# Designing an antibody Fv against ribosomal protein bS20

Target, small ribosomal subunit protein bS20 from Bacteriovoracales: MANHKSAKKRIRQTEKRRTNNRWKTTRVRTQVKALRGLIEEGKKDEALKLLPVVQGLMDKLAKSSAMKKASAGRKVSRLAAQVSRLS

Starting Fv: VH: QVELVQSGAEVKKPGESLKISCKGSGYTFTSYSIGWVRQAPGKGLEWMGIIWPGYGDTRYSPSFQGQVTISADKSISTAYLQWSSLKASDTAMYYCARPKWDDFDYGYGYWGQGTLVTVSS VL: DIALTQPASVSGSPGQSITISCTGTSSDAGYDLLVSWYQQHPGKAPKLMIYEDKRASSGVSNRFSGSKSGNTASLTISGLQAEDEADYYCSSDDFVNDIAVFGGGTKLTVL

Structure prediction before any mutation:
Amino acid sequence: MANHKSAKKRIRQTEKRRTNNRWKTTRVRTQVKALRGLIEEGKKDEALKLLPVVQGLMDKLAKSSAMKKASAGRKVSRLAAQVSRLS
Amino acid sequence: QVELVQSGAEVKKPGESLKISCKGSGYTFTSYSIGWVRQAPGKGLEWMGIIWPGYGDTRYSPSFQGQVTISADKSISTAYLQWSSLKASDTAMYYCARPKWDDFDYGYGYWGQGTLVTVSS
Amino acid sequence: DIALTQPASVSGSPGQSITISCTGTSSDAGYDLLVSWYQQHPGKAPKLMIYEDKRASSGVSNRFSGSKSGNTASLTISGLQAEDEADYYCSSDDFVNDIAVFGGGTKLTVL
């Protein structure tokens, strides 16, 4: 009984974190999709400009624990390798 | 060409351990992930987990976390699926699979032939 | 936390077109559901047919096509043939958590 306010606050804070993580995840996925599109089209100069943006967003997800650091590092490394193979 | 060859069928009793294998050839093993997929008799496909041999990293479906161990030995281009104590409910066909493209992890373009595991007393 | 819902079965006659749906949980920010589609004949490993609404290879018949709208992806098979009789699975992934899921599967019967 005495913890009704604390329980409501905890539920509200959890839902806020989920919403924020969804926005961060959506932003990252959008930029990764854009980068993959540039790679598919062979646009190396544009891909090189977008790659550090994607890396920054991935690092932010990893710091917030929304994505594991190993996963973020692997995703960036694989995208970087794809960009480097463009002529 | 790209090929995934799995170890042969197994007949086991409950409580026994088991390690089945998936050997990749025709490609750079460390450049692609390997996923494991279960199919119980007459049932659908269930994604179990994934390994990135080049990074030594793994992820499990929540349904299989703690139930199996996925590992790899990159020196022989082989991924493994392992149980410490089999249950009758582990009776299924087990597939390994590799993505078609090296920058994607889940469009499985290459599949092993499957390993049938039968667990009965 | 993706779950994919498919009809248990669909049927059609030779030469007709059929569509198999795959409905996911709500897609935040209005993203269309992107899935892979697999064909599985009895006793065989699955075969990747469609990835992100495109044929997986030139070896996949152009009778197979994928489309998407909101939380629903669709596999369409035109000019239905007897060999199309199989089980069909959609699959999607959680980009952030590095996990994937299969739909429950759809049995296609060619009458």

The site was largely helical and rich in positive charge, including R36, R74, K75, R78 and R85. It also offered acidic E40, polar S71 and Q82, and hydrophobic V32, M58, M67 and L79.

Binder residues are marked HC (heavy chain) or LC (light chain) and numbered sequentially along each chain; unmarked residues belong to the target. Every structure and binding outcome described here was predicted by computation, not measured.

## Round 1

HC W52→Y/D105→Y altered a tryptophan that lay against R74 and an aspartate that formed a salt bridge with R78. The variant scored below the starting design, which remained the current lead.

The Fv shifted, with HC Y52 touching R74 and R78 and HC Y105 finding no lasting partner. HC D102 also lost its salt bridge to R85. Reduced charge pairing may have outweighed the added packing.

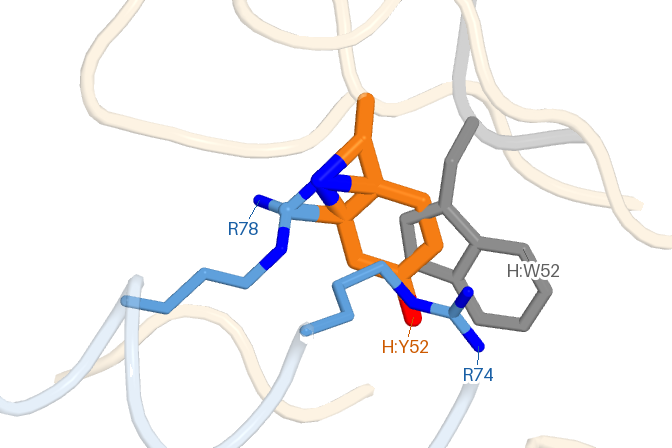
HC W52→Y beside R74 and R78, with the old side chain gray, the new one orange and target residues blue. Here and below, any dashes link polar atoms that lie close in one sampled model; the description keeps to bonds found in a majority of the models.

## Round 2

In LC A29→V/V96→I, the alanine had no stable target contact, while the valine rested on T25 and M67. Predicted binding was stronger, and both changes were kept.

LC V29 stayed out of contact, and LC I96 retained the same partners, perhaps fitting them better with its extra carbon. Contacts also changed in CDR-H3: HC D102 traded R85 for R36, HC D103 paired with R78, and HC F104 reached L79. The source of the gain was therefore unclear.

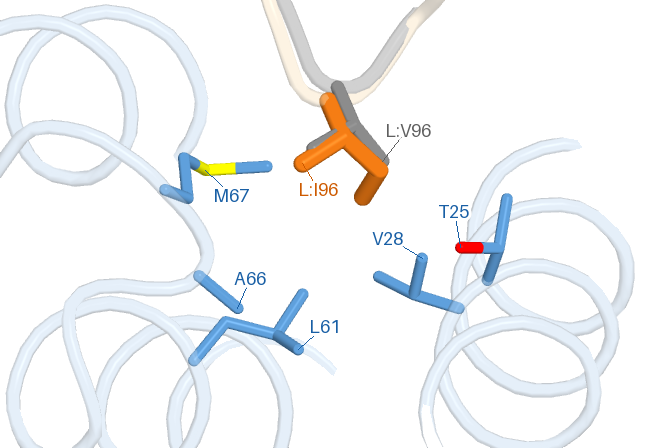
LC V96→I among T25, V28, L61, A66 and M67.

## Round 3

HC D103→N/LC D93→Y removed a heavy-chain acid paired with R78 and a light-chain acid that only grazed R29. The result was a better predicted binder and became the current lead.

HC N103 hydrogen-bonded to Q82, while LC Y93 made no persistent contact. HC D102 and HC D105 left R36 and returned to R85 and R78, respectively. A neutral amide may have helped this acidic loop arrange its remaining charges, although the light-chain change could also have contributed.

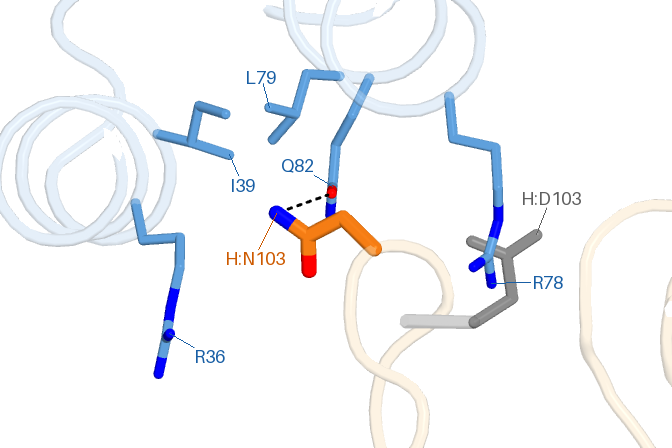
HC D103→N near R36, I39, R78, L79 and Q82, with the old binder overlaid on the new pose.

## Round 4

HC W52→Y/D57→G changed neighbors of R74: the tryptophan packed against it and the aspartate paired with its charge. This variant scored far below the current lead and was dropped.

No reliable binding arrangement emerged. Glycine cannot form a side-chain salt bridge and adds flexibility, so CDR-H2 may have lost its hold on R74.

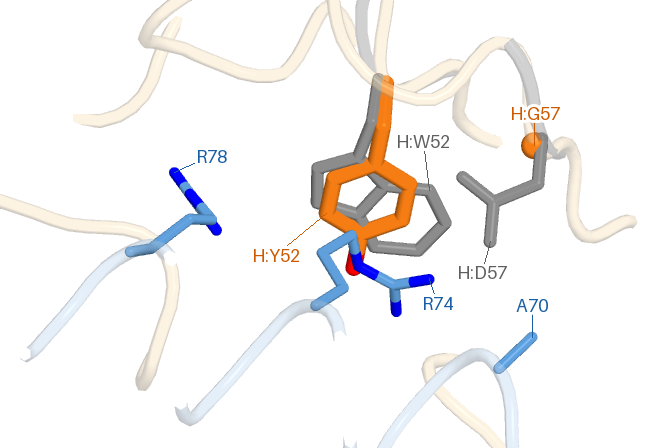
HC W52→Y/D57→G near A70, R74 and R78, with the variant placed on the earlier design's pose.

## Round 5

HC D57→W/F104→Y replaced the acid paired with R74 and added a hydroxyl to the ring lying against R36. Together they were predicted to diminish binding sharply, and neither was kept.

The Fv could not be placed with confidence. As in round 4, loss of the HC D57 charge was a plausible cause, this time with added bulk.

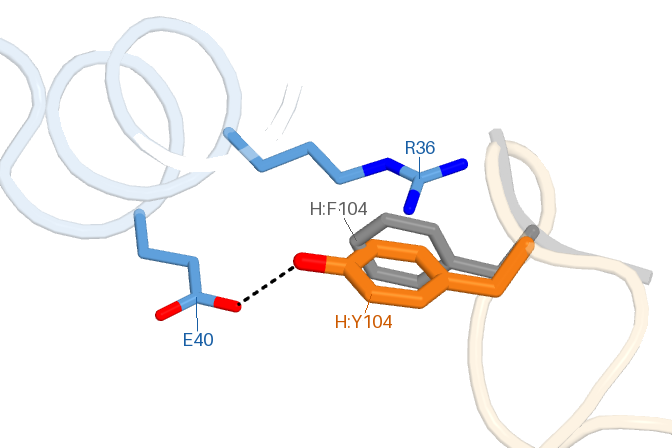
HC F104→Y beside R36 and E40.

## Round 6

HC W52→Y/N103→D exchanged the tryptophan on R74 and the amide bonded to Q82. The variant was a poorer predicted binder, so the current lead stood.

HC Y52 hydrogen-bonded to R74 and touched both R74 and R78, while HC D103 left Q82 for R36. Losing the amide contact or the broad indole ring may have cost more than the new contacts supplied.

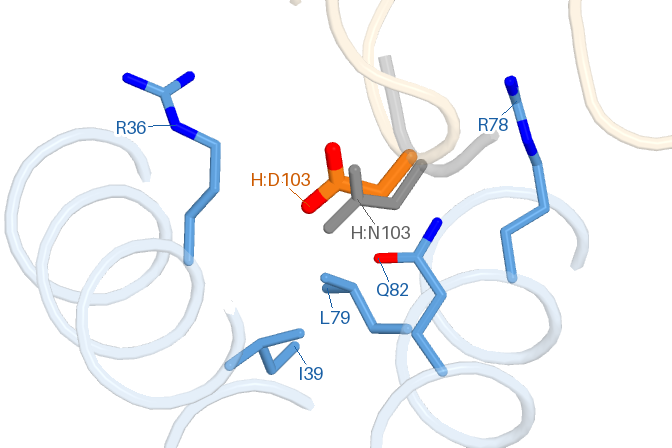
HC N103→D among R36, I39, R78, L79 and Q82.

## Round 7

HC F104→R/LC D98→E replaced the ring against R36 and lengthened an acid that hydrogen-bonded to S71 and paired with R74 and K75. The combination was predicted to boost binding and was carried forward.

HC R104 formed a salt bridge with E40 while still lying against R36, despite their like charges. LC E98 preserved the aspartate's interactions and added packing against K75. Pairing with an acid on this otherwise basic surface could explain the gain, as could glutamate's longer reach.

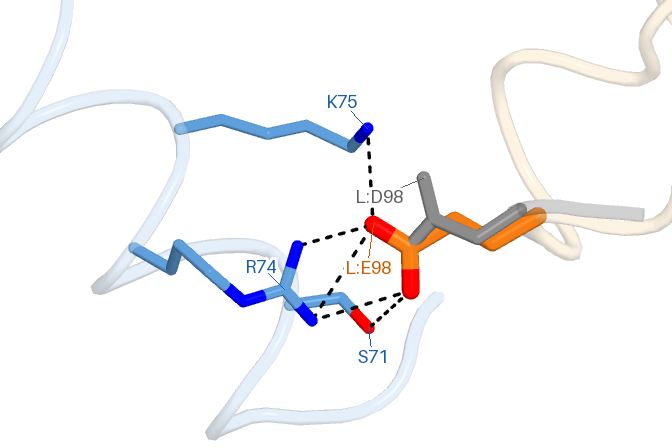
LC D98→E with S71, R74 and K75.

## Round 8

HC D57→M/LC F95→M replaced the acid at R74 and a ring that nestled against V32, M58 and K75, with a backbone hydrogen bond to K75. Predicted binding was much weaker, and the pair was discarded.

The complex was too uncertain for contacts to be assigned. Methionine supplies neither a negative charge nor a rigid, flat face, so either change may have hurt.

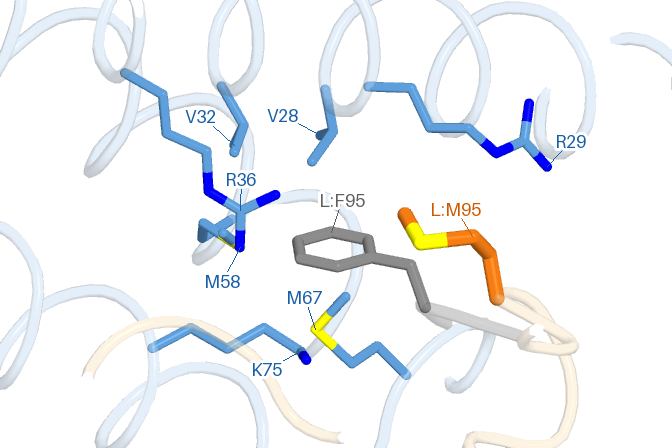
LC F95→M near V28, R29, V32, R36, M58, M67 and K75, with the variant placed on the earlier design's pose.

## Round 9

HC R104→W/LC F95→I changed the partner of E40 and the ring against V32, M58 and K75. The variant was expected to be a far weaker binder and was set aside.

It had no dependable pose. Tryptophan could not preserve the E40 salt bridge, and branched isoleucine may have fitted poorly where a flat ring had been.

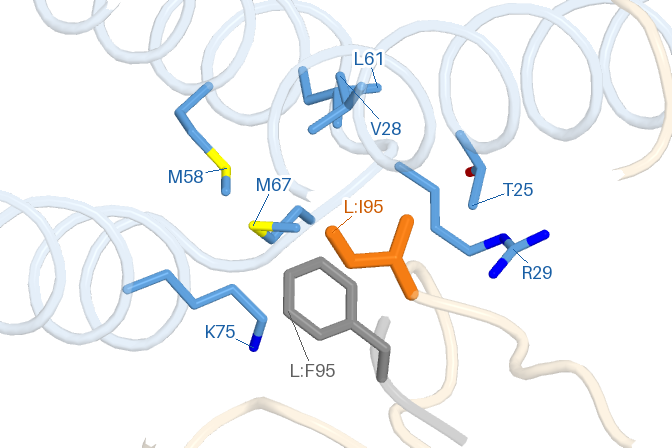
LC F95→I among T25, V28, R29, M58, L61, M67 and K75.

## Round 10

LC G30→Y/Y31→Q altered CDR-L1 residues that merely brushed R29 in the current lead. Predicted binding was about the same, and the changes were not adopted.

Neither new residue engaged the target consistently, suggesting that this part of the loop contributed little at this stage.

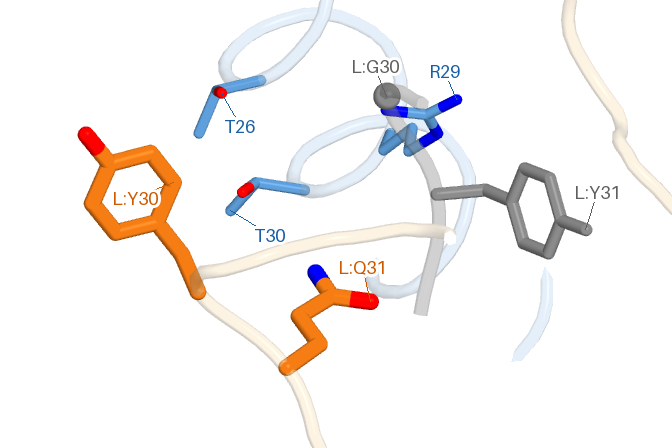
LC G30→Y/Y31→Q near T26, R29 and T30, with the old binder overlaid on the new pose.

## Round 11

HC N103→D/R104→F restored the starting residues at both positions. The asparagine had contacted R36, L79 and Q82, and the arginine had lain beside R36 and paired with E40. The reversion scored below the current lead and was not kept.

HC D103 had no stable partner, HC F104 settled against K75 and L79, and HC D102 lost R85. Hydrophobic packing apparently did not make up for the lost polar network.

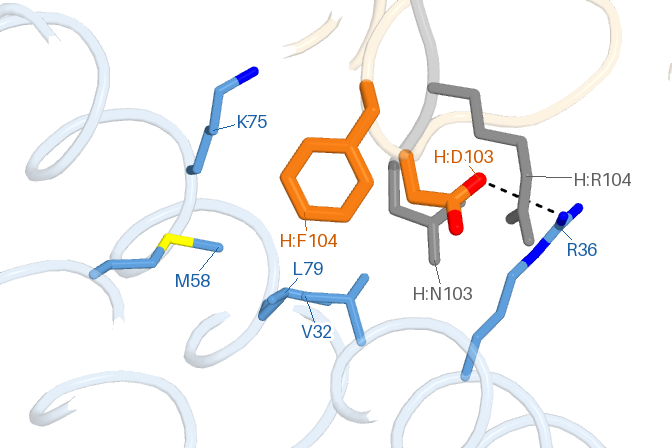
HC N103→D/R104→F near V32, R36, M58, K75 and L79, with the old binder overlaid on the new pose.

## Round 12

HC W52→E/D105→Q put an acid in place of the ring on R74 and neutralized the aspartate paired with R78. This was a much poorer predicted binder, leaving the current lead in place.

In a shifted pose, HC E52 formed salt bridges with R74 and R78, and HC Q105 touched R78. However, HC Y55 lost its packing and hydrogen bond with S77. Extra charge pairing seemingly could not compensate for disturbing the surrounding fit.

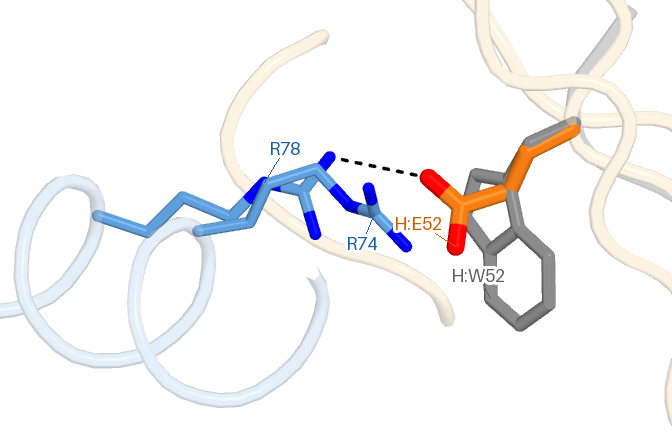
HC W52→E beside R74 and R78, with the old binder overlaid on the new pose.

## Round 13

HC W52→Y/N103→D repeated round 6, now alongside HC R104 and LC E98. The tryptophan had rested on R74, and the asparagine had contacted R36, L79 and Q82. Predicted binding was far weaker, and the changes were dropped.

HC Y52 touched R74 and R78. HC D103 kept Q82 and gained a salt bridge to R36, but no longer touched L79. Packing of HC Y55 on S77 and HC R59 on K68 also disappeared. These modest differences did not readily explain so large a decline.

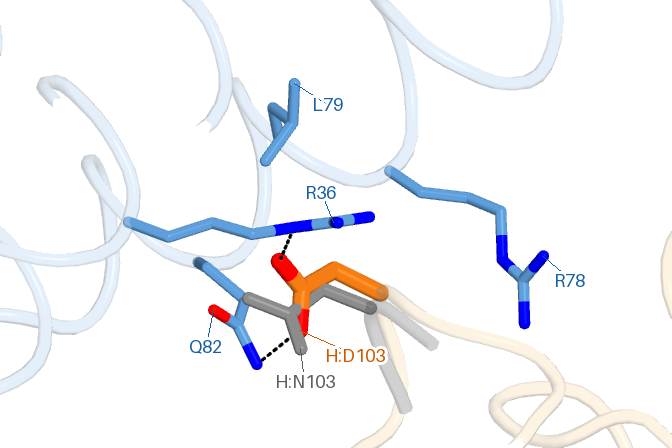
HC N103→D with R36, R78, L79 and Q82.

## Round 14

HC D57→G/D105→Y removed acids paired with R74 and R78, respectively. The variant scored far below the current lead and went no further.

Its position on the target was unresolved. Removing negative charge opposite this basic helix was the likely cause, consistent with earlier changes at both positions.

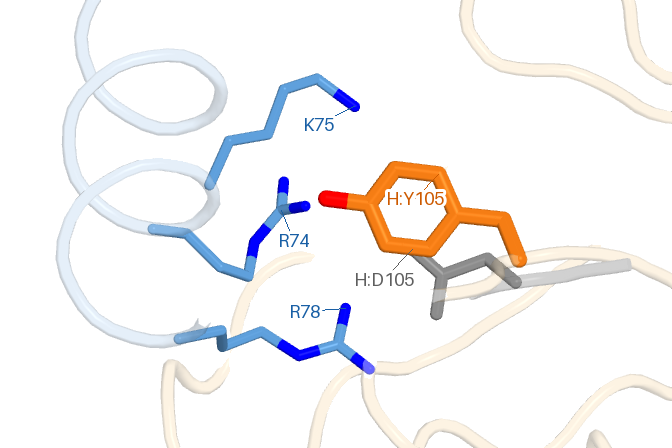
HC D105→Y near R74, K75 and R78, with the variant placed on the earlier design's pose.

## Round 15

HC Y55→E/LC F95→Y replaced a tyrosine spanning R74, S77 and R78 and added a hydroxyl to the ring against V32, M58 and K75. Predicted binding was essentially unchanged, so the current lead was retained.

LC Y95 reproduced the phenylalanine's contacts, suggesting that either ring fitted. HC E55 lost S77 but formed a salt bridge with R78, while HC D105 lost its own. HC T30 and HC S31 added backbone hydrogen bonds to R78. Gains and losses may have balanced.

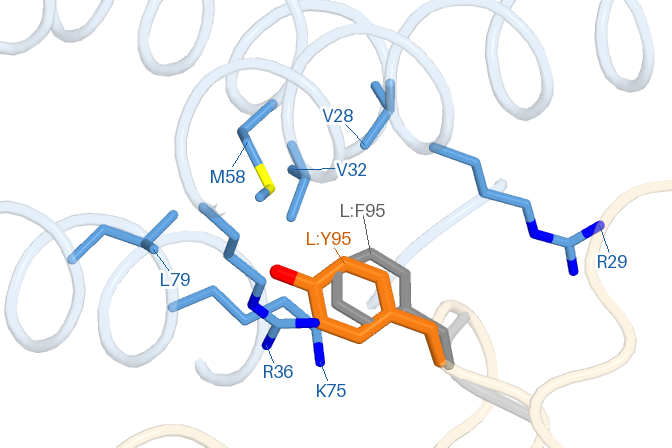
LC F95→Y among V28, R29, V32, R36, M58, K75 and L79.

## Round 16

HC N103→H/LC F95→K replaced the amide contacting R36, L79 and Q82 and the ring against V32, M58 and K75. The pair was predicted to diminish binding greatly and was rejected.

No trustworthy complex was obtained. Lysine would bring positive charge to a hydrophobic patch beside K75, and histidine might crowd the asparagine's site, but their effects could not be separated.

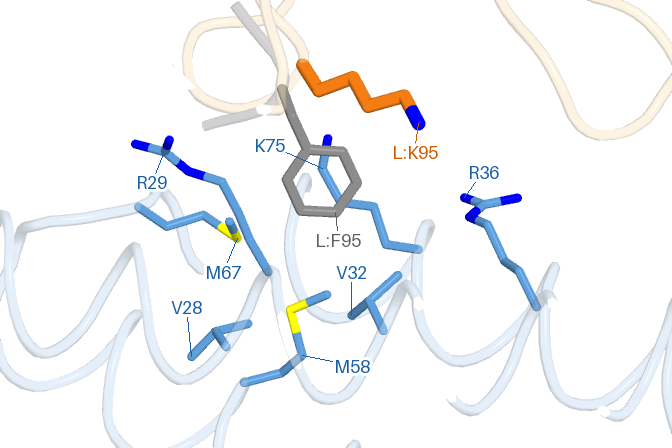
LC F95→K near V28, R29, V32, R36, M58, M67 and K75, with the variant placed on the earlier design's pose.

## The final design

The best design came from round 7 and carried HC D103→N/F104→R and LC A29→V/D93→Y/V96→I/D98→E. It was a far better predicted binder than the starting Fv, with an interface modelled at moderate confidence.

Final Fv: VH: QVELVQSGAEVKKPGESLKISCKGSGYTFTSYSIGWVRQAPGKGLEWMGIIWPGYGDTRYSPSFQGQVTISADKSISTAYLQWSSLKASDTAMYYCARPKWDNRDYGYGYWGQGTLVTVSS VL: DIALTQPASVSGSPGQSITISCTGTSSDVGYDLLVSWYQQHPGKAPKLMIYEDKRASSGVSNRFSGSKSGNTASLTISGLQAEDEADYYCSSYDFINEIAVFGGGTKLTVL

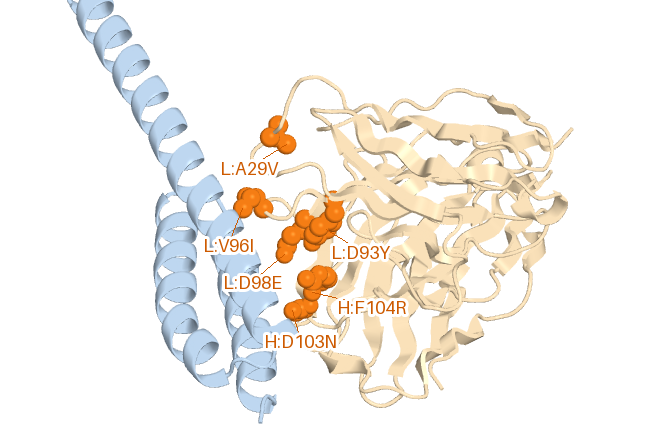
The whole final complex, with the target pale blue, the binder pale orange and side chains that differ from the start shown as orange spheres.

## What this target wants from a binder

The predictions favored well-placed acids facing the basic helix: HC D57 at R74, LC E98 at R74 and K75, HC D105 at R78, and HC D102 at R85. Within CDR-H3, they favored neutral HC N103 by Q82 and positive HC R104 opposite E40. Packing came from HC W52 on R74, aliphatic LC I96 on T25 and M67, and phenylalanine or tyrosine at LC position 95 against V32, M58 and K75.

The predictions argued most strongly against replacing HC D57 or removing the ring at LC position 95, since every such variant lacked a reliable pose. Variants that replaced HC W52 or HC D105, or gave up HC N103 or HC R104, also scored below their leads. More negative charge was not a general remedy, while changes at HC position 55 and LC positions 30 and 31 were tolerated. Because changes always came in pairs, these preferences for individual residues remained inferences.